# Tuning an antibody against a DUF503 protein

The target is a DUF503 domain-containing protein from Proteinivorax, possibly just one domain of it. The site takes in a helix, a strand and nearby loops.

Target sequence: MRVLYLEMDFKIYQCESLKVKRNISNSLAEKLRNKFNVSVAQKHFPNQKNKFMLGICSVSINLQQLDKLRQRIVNYIDNSEHEIEVDAIHHEIL

Starting antibody Fv: VH: EVQLVESGGGLVQPGGSLRLSCAASGYTFRNIPIHWVRQAPGKGLEWVGMITLSNGATRFNPNFKDRFTISADTSKNTAYLQMNSLRAEDTAVYYCATGNKPNRPFKYWGQGTLVTVSS VL: DIQMTQSPSSLSASVGDRVTITCKSSQSLGESRYTSLGPAWYQQKPGKAPKLLIYWTSILQSGVPSRFSGSGSGTDFTLTISSLQPEDFATYYCQQTKSDPWTFGQGTKVEIK

A model of the two together, with the target as the first chain:
């Protein structure tokens, strides 16, 4: 069994509300769970009203499937109509 | 689908001025950044600068800040590159390009418009 | 400014060859998850605009064949074509977007042998 761990840092354009940030983060996380059947965790930073992080993971017996999944997730987020920027990406296949 | 169309290229004498236009359509992000990139004949790519259409915010390559300005008409979804005091070395194909989001590499490019600076 | 230096400047290869192009940045583009996402790679054919192949070091742009891949970290980055096809003869550029001015490598021309 192999595990994809994908971690992405986000910045929301012109966001000055913690409530708006949490709504955007929650919406994105739910879309990812529904579309890709992945586990998603959110991390917020109390002093930063426009930044959040998602940790995303999935398991498969096939390494190529996990790499394709990683590509699909990043492309999905990048093609999203959310007003979000990706600040950093880190991934591991374990 | 995002489409970018440049216009306004042509022949101009040294010391002259020219304004290029980049009309954008089909975009999915309200704060679309429009970048200008040039390519001299037989040479590589050079970033000129960018503008965010919705608010007019600009960023420039310092090499061009004294002679070039970037502006936008948000009602027309159009960015402009005003080039002044043109020199022979400014001869290039000028592209507009966007990643359809801030700080994205350029997924979408126009066809380019040729600017020739010659006496 | 961050300079991007590609090598080689040109290469000759045959259909089916594995091709590797390198791009070196004058400053680190990212040493941790909290910094730059890394470079993009473009393909350009004569008379055409560049076409995005790879972004954020290793993410394949939608519609780009899987024979293209990107890798690297820090200052050293690689574009690989696993099995060169006739349509892959072109000039390739890397690009950094970490800091203004955004800069491109000088290009690598891939020619038929």
């Amino acid at each position: 069994m192999r595990v994809l761990y994908l971690e992405m840092d986000f910045k929301i354009y012109q966001c000055e509300s913690l409530k708006v940030k949490r709504n955007i983060s929650n919406s994105l996380a739910e879309k990812l769970r529904n579309k890709f059947n992945v586990s998603v965790a959110q991390k917020h930073f109390p002093n930063q009203k426009n930044k959040f992080m998602l940790g995303i993971c999935s398991v498969s017996i096939n390494l190529q499937q996990l790499d394709k999944l990683r590509q699909r997730i990043v492309n999905y987020i990048d093609n999203s109509e959310h007003e979000i920027e990706v600040d950093a990406i880190h991934h591991e296949i374990l | 689908e995002v489409q970018l169309v440049e216009s306004g290229g042509g022949l101009v004498q040294p010391g002259g001025s020219l304004r290029l236009s980049c009309a954008a359509s089909g975009y999915t992000f309200r704060n679309i950044p429009i970048h200008w990139v040039r390519q001299a004949p037989g040479k590589g790519l050079e970033w000129v600068g960018m503008i965010t259409l919705s608010n007019g915010a600009t960023r420039f390559n310092p090499n061009f800040k004294d002679r070039f300005t970037i502006s936008a008409d948000t009602s027309k979804n159009t960015a402009y590159l005003q080039m002044n005091s043109l020199r022979a070395e400014d001869t290039a194909v000028y592209y507009c390009a966007t990643g359809n989001k801030p700080n994205r590499p350029f997924k979408y490019w126009g066809q380019g418009t040729l600017v020739t600076v010659s006496s | 400014d961050i300079q991007m230096t590609q090598s080689p400047s040109s290469l000759s290869a045959s259909v089916g060859d594995r091709v590797t192009i390198t791009c070196k940045s004058s400053q680190s583009l990212g040493e941790s998850r909290y910094t730059s996402l890394g470079p993009a790679w473009y393909q350009q054919k004569p008379g055409k605009a560049p076409k995005l192949l790879i972004y954020w070091t290793s993410i394949l742009q939608s519609g780009v064949p899987s024979r293209f891949s990107g890798s690297g970290s820090g200052t050293d980055f690689t574009l690989t074509i696993s099995s060169l096809q006739p349509e892959d003869f072109a000039t390739y550029y890397c690009q950094q977007t970490k800091s203004d001015p955004w800069t491109f490598g000088q290009g690598t021309k891939v020619e038929i042998k």

Numbering is sequential along each chain. All structures and effects here come from computation, and none has been confirmed by experiment. Each mutant is compared with the working design, the best so far.

## The light-chain patch and heavy-chain loops

Problem: Light L37 packs against target V86, D87, A88 and I89, and light I59 against target V74. What does light L37Y/I59S do?

Solution: The predicted effect is negative. Y37 finds no steady contact, and S59 only grazes the target. This largely nonpolar patch probably suits aliphatic side chains, though the two losses cannot be separated.

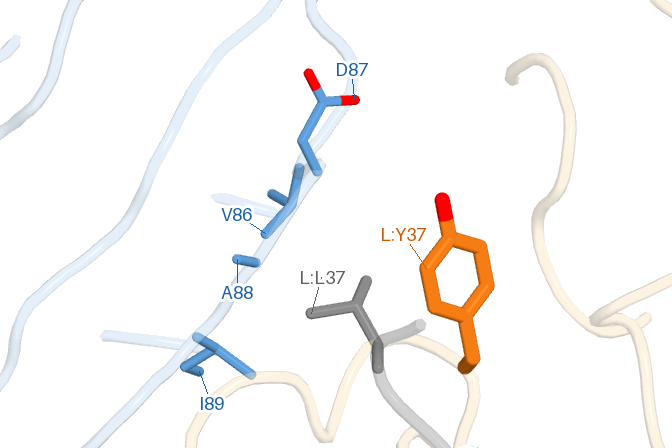
Light L37Y near target V86, D87, A88 and I89, with the old side chain gray, the new one orange and the target blue. Throughout, dashed lines are the polar contacts of just the one model drawn; only those that persist from model to model count as bonds in the text.

Problem: Heavy F29 rests on target H82 and E83, heavy N31 on target Y13, and heavy K101 hydrogen-bonds to the target D78 backbone. How does heavy F29R/N31Y/K101R fare?

Solution: It is expected to be a stronger binder and becomes the working design. R29 bonds to the backbone of target S80 and H82. Y31 packs on target Y13 and Q14 and bonds to Q14. R101 bonds to the backbone of target D78, S80 and I84 and forms a salt bridge with D78. Arginine's multiple donors plausibly suit the carbonyls exposed where the helix ends.

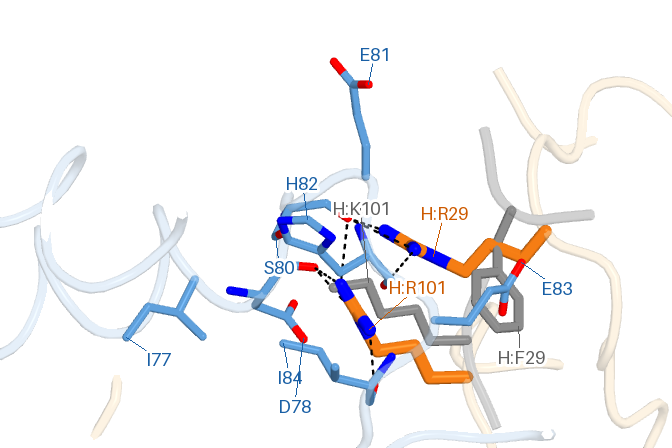
Heavy K101R and F29R near target D78, S80, H82, E83 and I84.

## CDR-H3 and the interface edges

Problem: Heavy N103 hydrogen-bonds to target E85, light R33 forms a salt bridge with target E7, and light Y55 bonds to target N75. What follows from heavy N103S with light R33K/Y55K?

Solution: The predicted effect is neutral, so the working design stays. S103 and K55 preserve the hydrogen bonds. K33 loses its salt bridge while K55 gains one with target D78, so the changes may cancel.

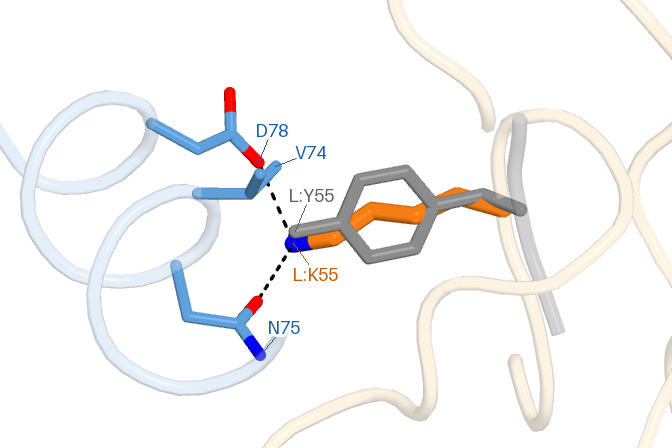
Light Y55K near target V74, N75 and D78.

Problem: Heavy T52 has no steady contact, heavy R101 holds target D78 and nearby backbone, and heavy N103 bonds to target E85. Does heavy T52I/R101K/N103R help?

Solution: It is computed to be about equal and is set aside. I52 brushes target Y13, and R103 scarcely reaches E85. K101 retains the salt bridge and backbone bonds to target D78 and I84, suggesting that lysine can serve here too.

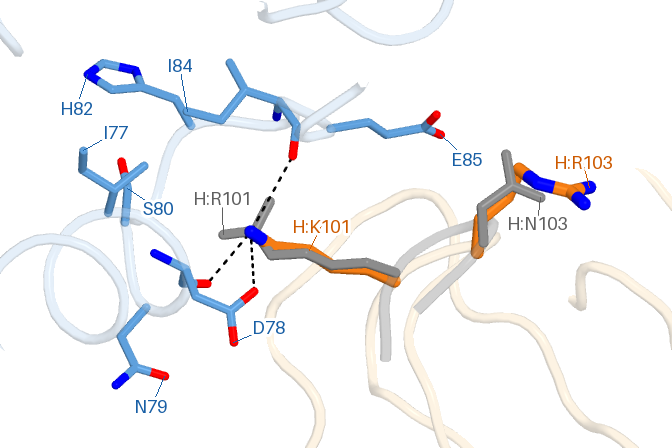
Heavy R101K and N103R near target D78, S80, I84 and E85.

Problem: Heavy T52 lacks a steady partner, and light Y34 now only skims target E7, D9 and A88. What about heavy T52I with light Y34L?

Solution: The predicted effect is positive, and both substitutions are carried forward. Yet I52 makes no steady contact, and L34 merely grazes target D87 and A88. The contacts do not explain the gain.

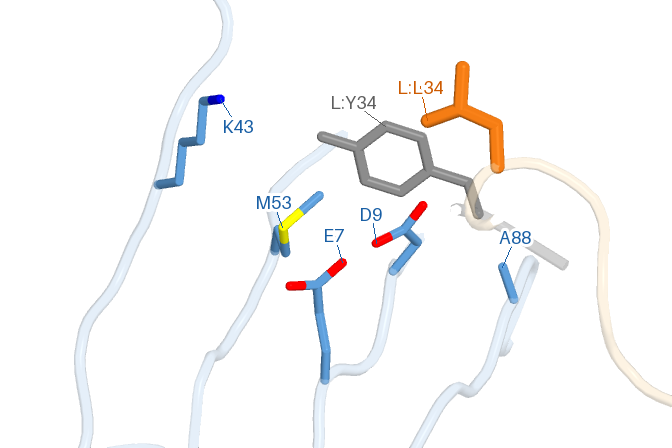
Light Y34L near target E7, D9 and A88.

Problem: Heavy Y31 packs on target Y13, Q14 and E83 and bonds to Q14. Heavy K107 brushes target N79, and light L34 target D87 and A88. How does heavy Y31V/K107R with light L34E compare?

Solution: Predicted binding is essentially unchanged, and nothing is kept. V31 still packs on Y13 and E83, while heavy R30 picks up a bond to Q14, perhaps compensating. R107 and E34 make little or no contact.

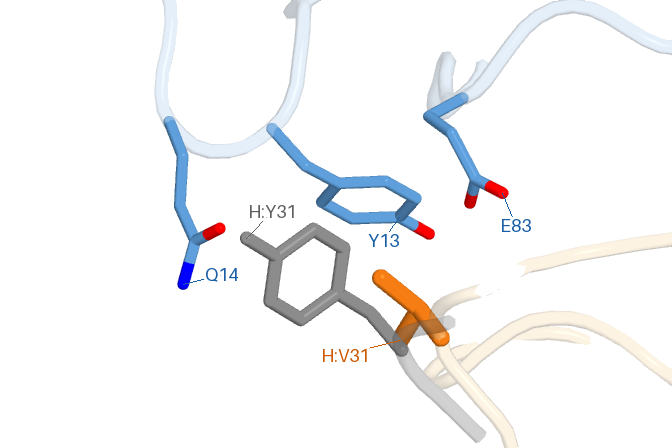
Heavy Y31V near target Y13, Q14 and E83.

## CDR-H1 and CDR-L1

Problem: Heavy R29 bonds to the target S80 backbone and packs on target E83, while heavy Y31 covers target Y13, Q14 and E83. What does the reversion heavy R29F/Y31N do?

Solution: It is expected to be a much weaker binder. F29 packs on Y13 and E83, but its ring cannot donate a hydrogen bond, and N31 hardly touches the target. Losing both holds on these loops probably explains the drop.

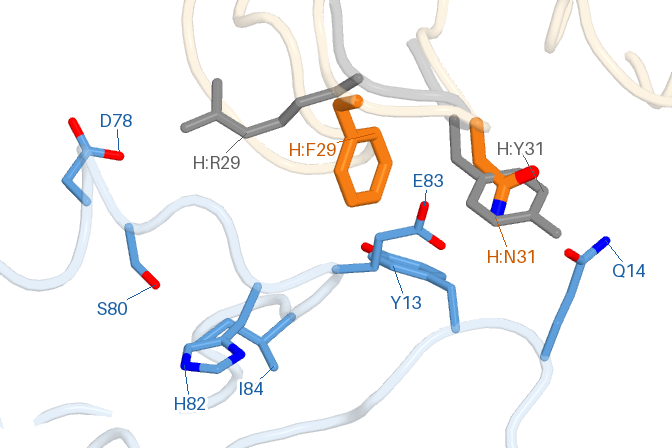
Heavy R29F and Y31N near target Y13, Q14, S80 and E83.

Problem: Heavy Y31 bonds to target Q14, and light R33 pairs with target E7. Can heavy Y31H with light R33Y improve on that?

Solution: The change is computed to be unfavorable. H31 packs on target Y13 and E83 but leaves Q14. Y33 packs on target E7 and H90 and swaps the salt bridge for a hydrogen bond. Either loss could be responsible.

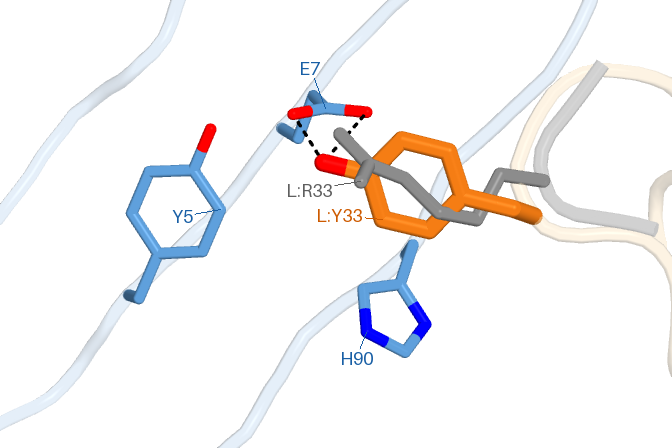
Light R33Y near target Y5, E7 and H90.

Problem: Heavy Y31 lies on target Y13, Q14 and E83, and light T35 just brushes target D87 and A88. What comes of heavy Y31N with light T35I?

Solution: The predicted effect is negative. N31 bonds to E83 instead of Q14, and I35 packs on target I89 and H90. Light R33 loses its salt bridge and light S58 its bond to target Q71, so the new packing may come at its neighbors' expense.

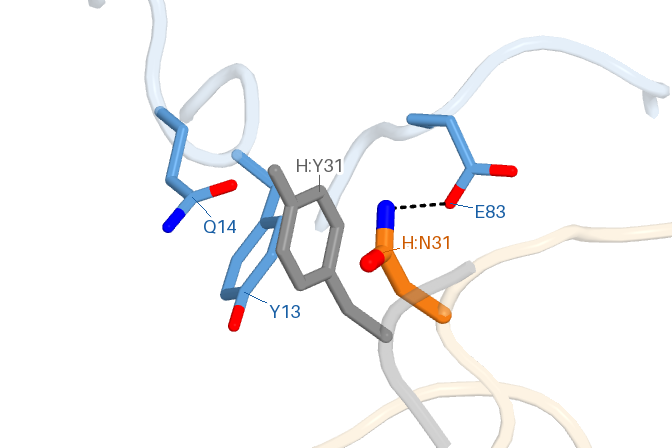
Heavy Y31N near target Y13, Q14 and E83.

## The helix, the strand and adjoining loops

Problem: Light S36 shares a backbone-to-backbone hydrogen bond with target I89, and the light L60 backbone bonds to target Q71. How does light S36D/L60F perform?

Solution: A weaker binder is expected. F60 keeps its bond and adds packing on Q71, but D36 only packs on I89. The lost backbone pairing is a plausible cause.

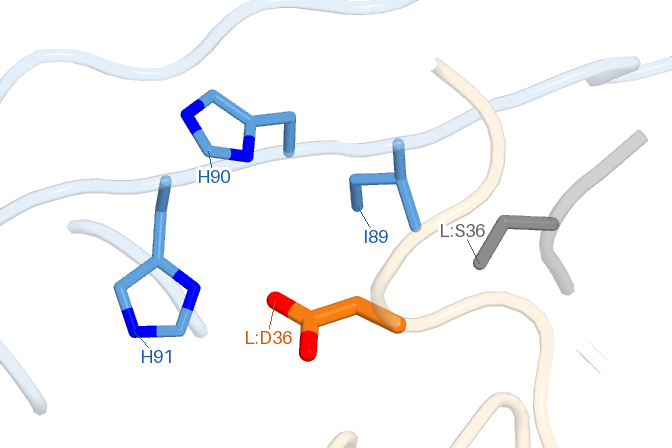
Light S36D near target I89, H90 and H91, with the old binder laid onto the new pose.

Problem: Heavy Y31 bonds to target Q14. Heavy R101 pairs with target D78 and bonds to the backbone of target D78, S80, H82 and I84. What does heavy Y31N/R101W do?

Solution: It is computed to be unfavorable. N31 again trades Q14 for target E83. W101 packs on E83 and I84 but keeps only the I84 bond. Although heavy N100 now bonds to D78, a neutral ring seems a poor replacement for a cation here.

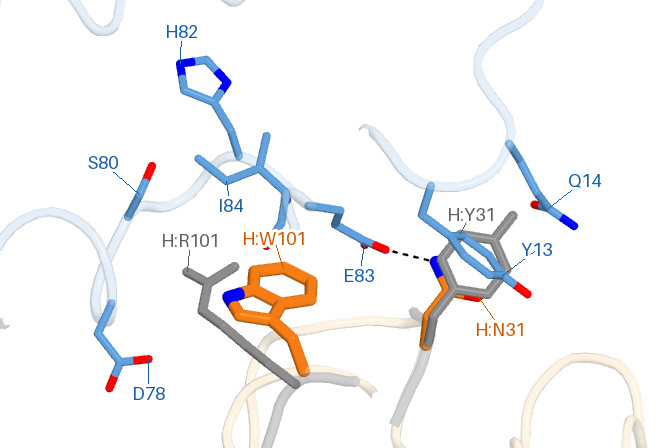
Heavy R101W and Y31N near target Y13, Q14, D78, S80 and I84.

Problem: Light R33 pairs with target E7, light T35 skims target D87 and A88, and light S58 bonds to target R70 and, through its backbone, Q71. What is the effect of light R33L/T35D/S58L?

Solution: The predicted effect is strongly negative. L33 packs on target H90, D35 makes scant contact, and L58 keeps only the backbone bond. Stripping polar partners from both E7 and R70 may be costly, as may placing an aspartate near target D87.

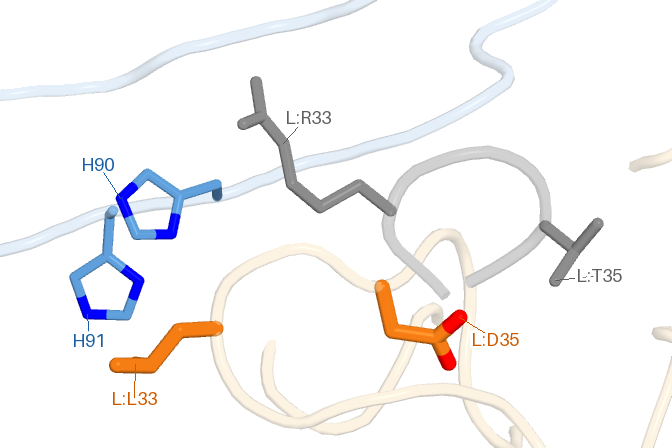
Light R33L and T35D near target H90 and H91, with the old binder laid onto the new pose.

Problem: Heavy Y31 packs on target Y13, Q14 and E83, and the light L60 backbone bonds to target Q71. Where does heavy Y31N with light L60V land?

Solution: It is expected to bind about as well, and the working design stands. N31 bonds to E83, while V60 packs on Q71 and adds a backbone bond to target N75. Either Y31N costs little or V60 offsets it.

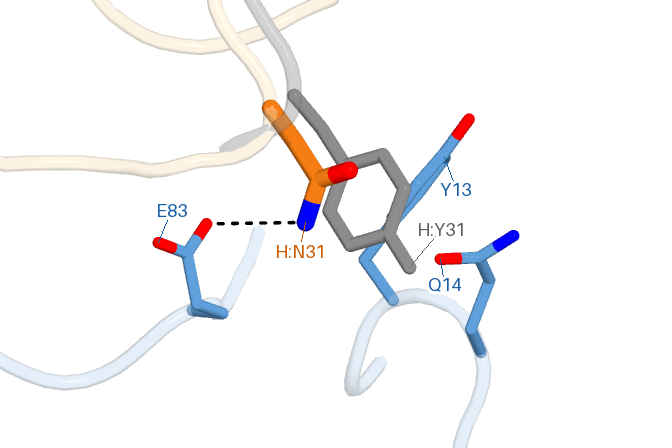
Heavy Y31N near target Y13, Q14 and E83.

Problem: Heavy R29 bonds to the target S80 backbone, heavy Y31 to target Q14, and light L34 grazes target D87 and A88. What happens with heavy R29F/Y31N and light L34Y?

Solution: The predicted effect is negative, though milder than for R29F/Y31N alone. F29 again loses the backbone bond, N31 makes little contact, and the salt bridges of heavy R101 and light R33 disappear. Y34 packs on target D9, which may soften the loss, so leucine is not clearly preferable there.

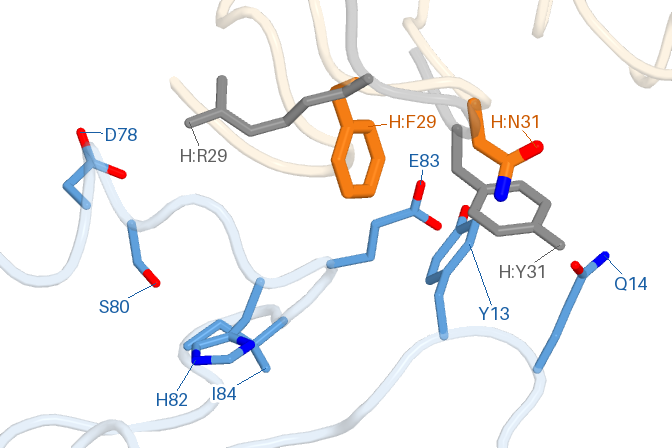
Heavy R29F and Y31N near target Y13, Q14, D78, S80 and E83.

Problem: Heavy N55 brushes target Q14, and light S58 bonds to target R70 and Q71. How does heavy N55D with light S58D fare?

Solution: It is computed to be favorable and becomes the working design. Heavy D55 hydrogen-bonds to target Y13 and Q14. Light D58 forms a salt bridge with R70 and keeps its backbone bond to Q71. Both carboxylates appear well matched to nearby donors, though neither is tested alone.

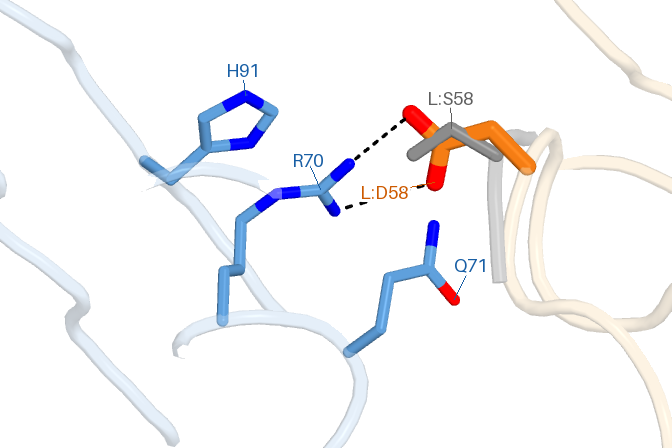
Light S58D near target R70 and Q71.

## What the target wants

The best design carries heavy F29R/N31Y/T52I/N55D/K101R and light Y34L/S58D. It is expected to be a much stronger binder than the start, and its interface is modelled with confidence.

Best design: VH: EVQLVESGGGLVQPGGSLRLSCAASGYTRRYIPIHWVRQAPGKGLEWVGMIILSDGATRFNPNFKDRFTISADTSKNTAYLQMNSLRAEDTAVYYCATGNRPNRPFKYWGQGTLVTVSS VL: DIQMTQSPSSLSASVGDRVTITCKSSQSLGESRLTSLGPAWYQQKPGKAPKLLIYWTDILQSGVPSRFSGSGSGTDFTLTISSLQPEDFATYYCQQTKSDPWTFGQGTKVEIK

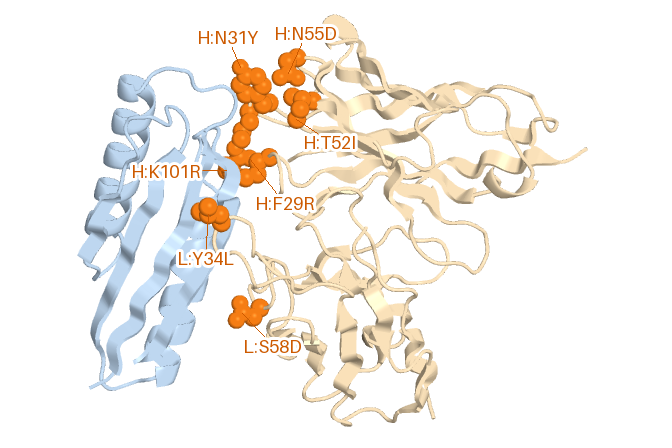
The whole final complex, with the target pale blue, the binder pale orange and side chains that differ from the start as orange spheres.

The predictions favor positively charged donors around target D78 and the backbone that follows it: arginine at heavy 29 and 104, and arginine or perhaps lysine at heavy 101. Target Y13 and Q14 suit packing plus hydrogen bonding, supplied by heavy Y31, I52 and D55, although smaller residues at heavy 31 are sometimes tolerated.

On the light chain, they favor nonpolar L37, W56 and I59 over target V74, V86 and I89, aspartate at 58 facing target R70, and backbone bonds to target I89 and Q71.

They discourage aromatic rings at heavy 29, heavy 101 and light 37, serine at light 59, aspartate at light 36, and leucine at light 33 and 58. These substitutions all come in combinations, so each individual preference remains an inference.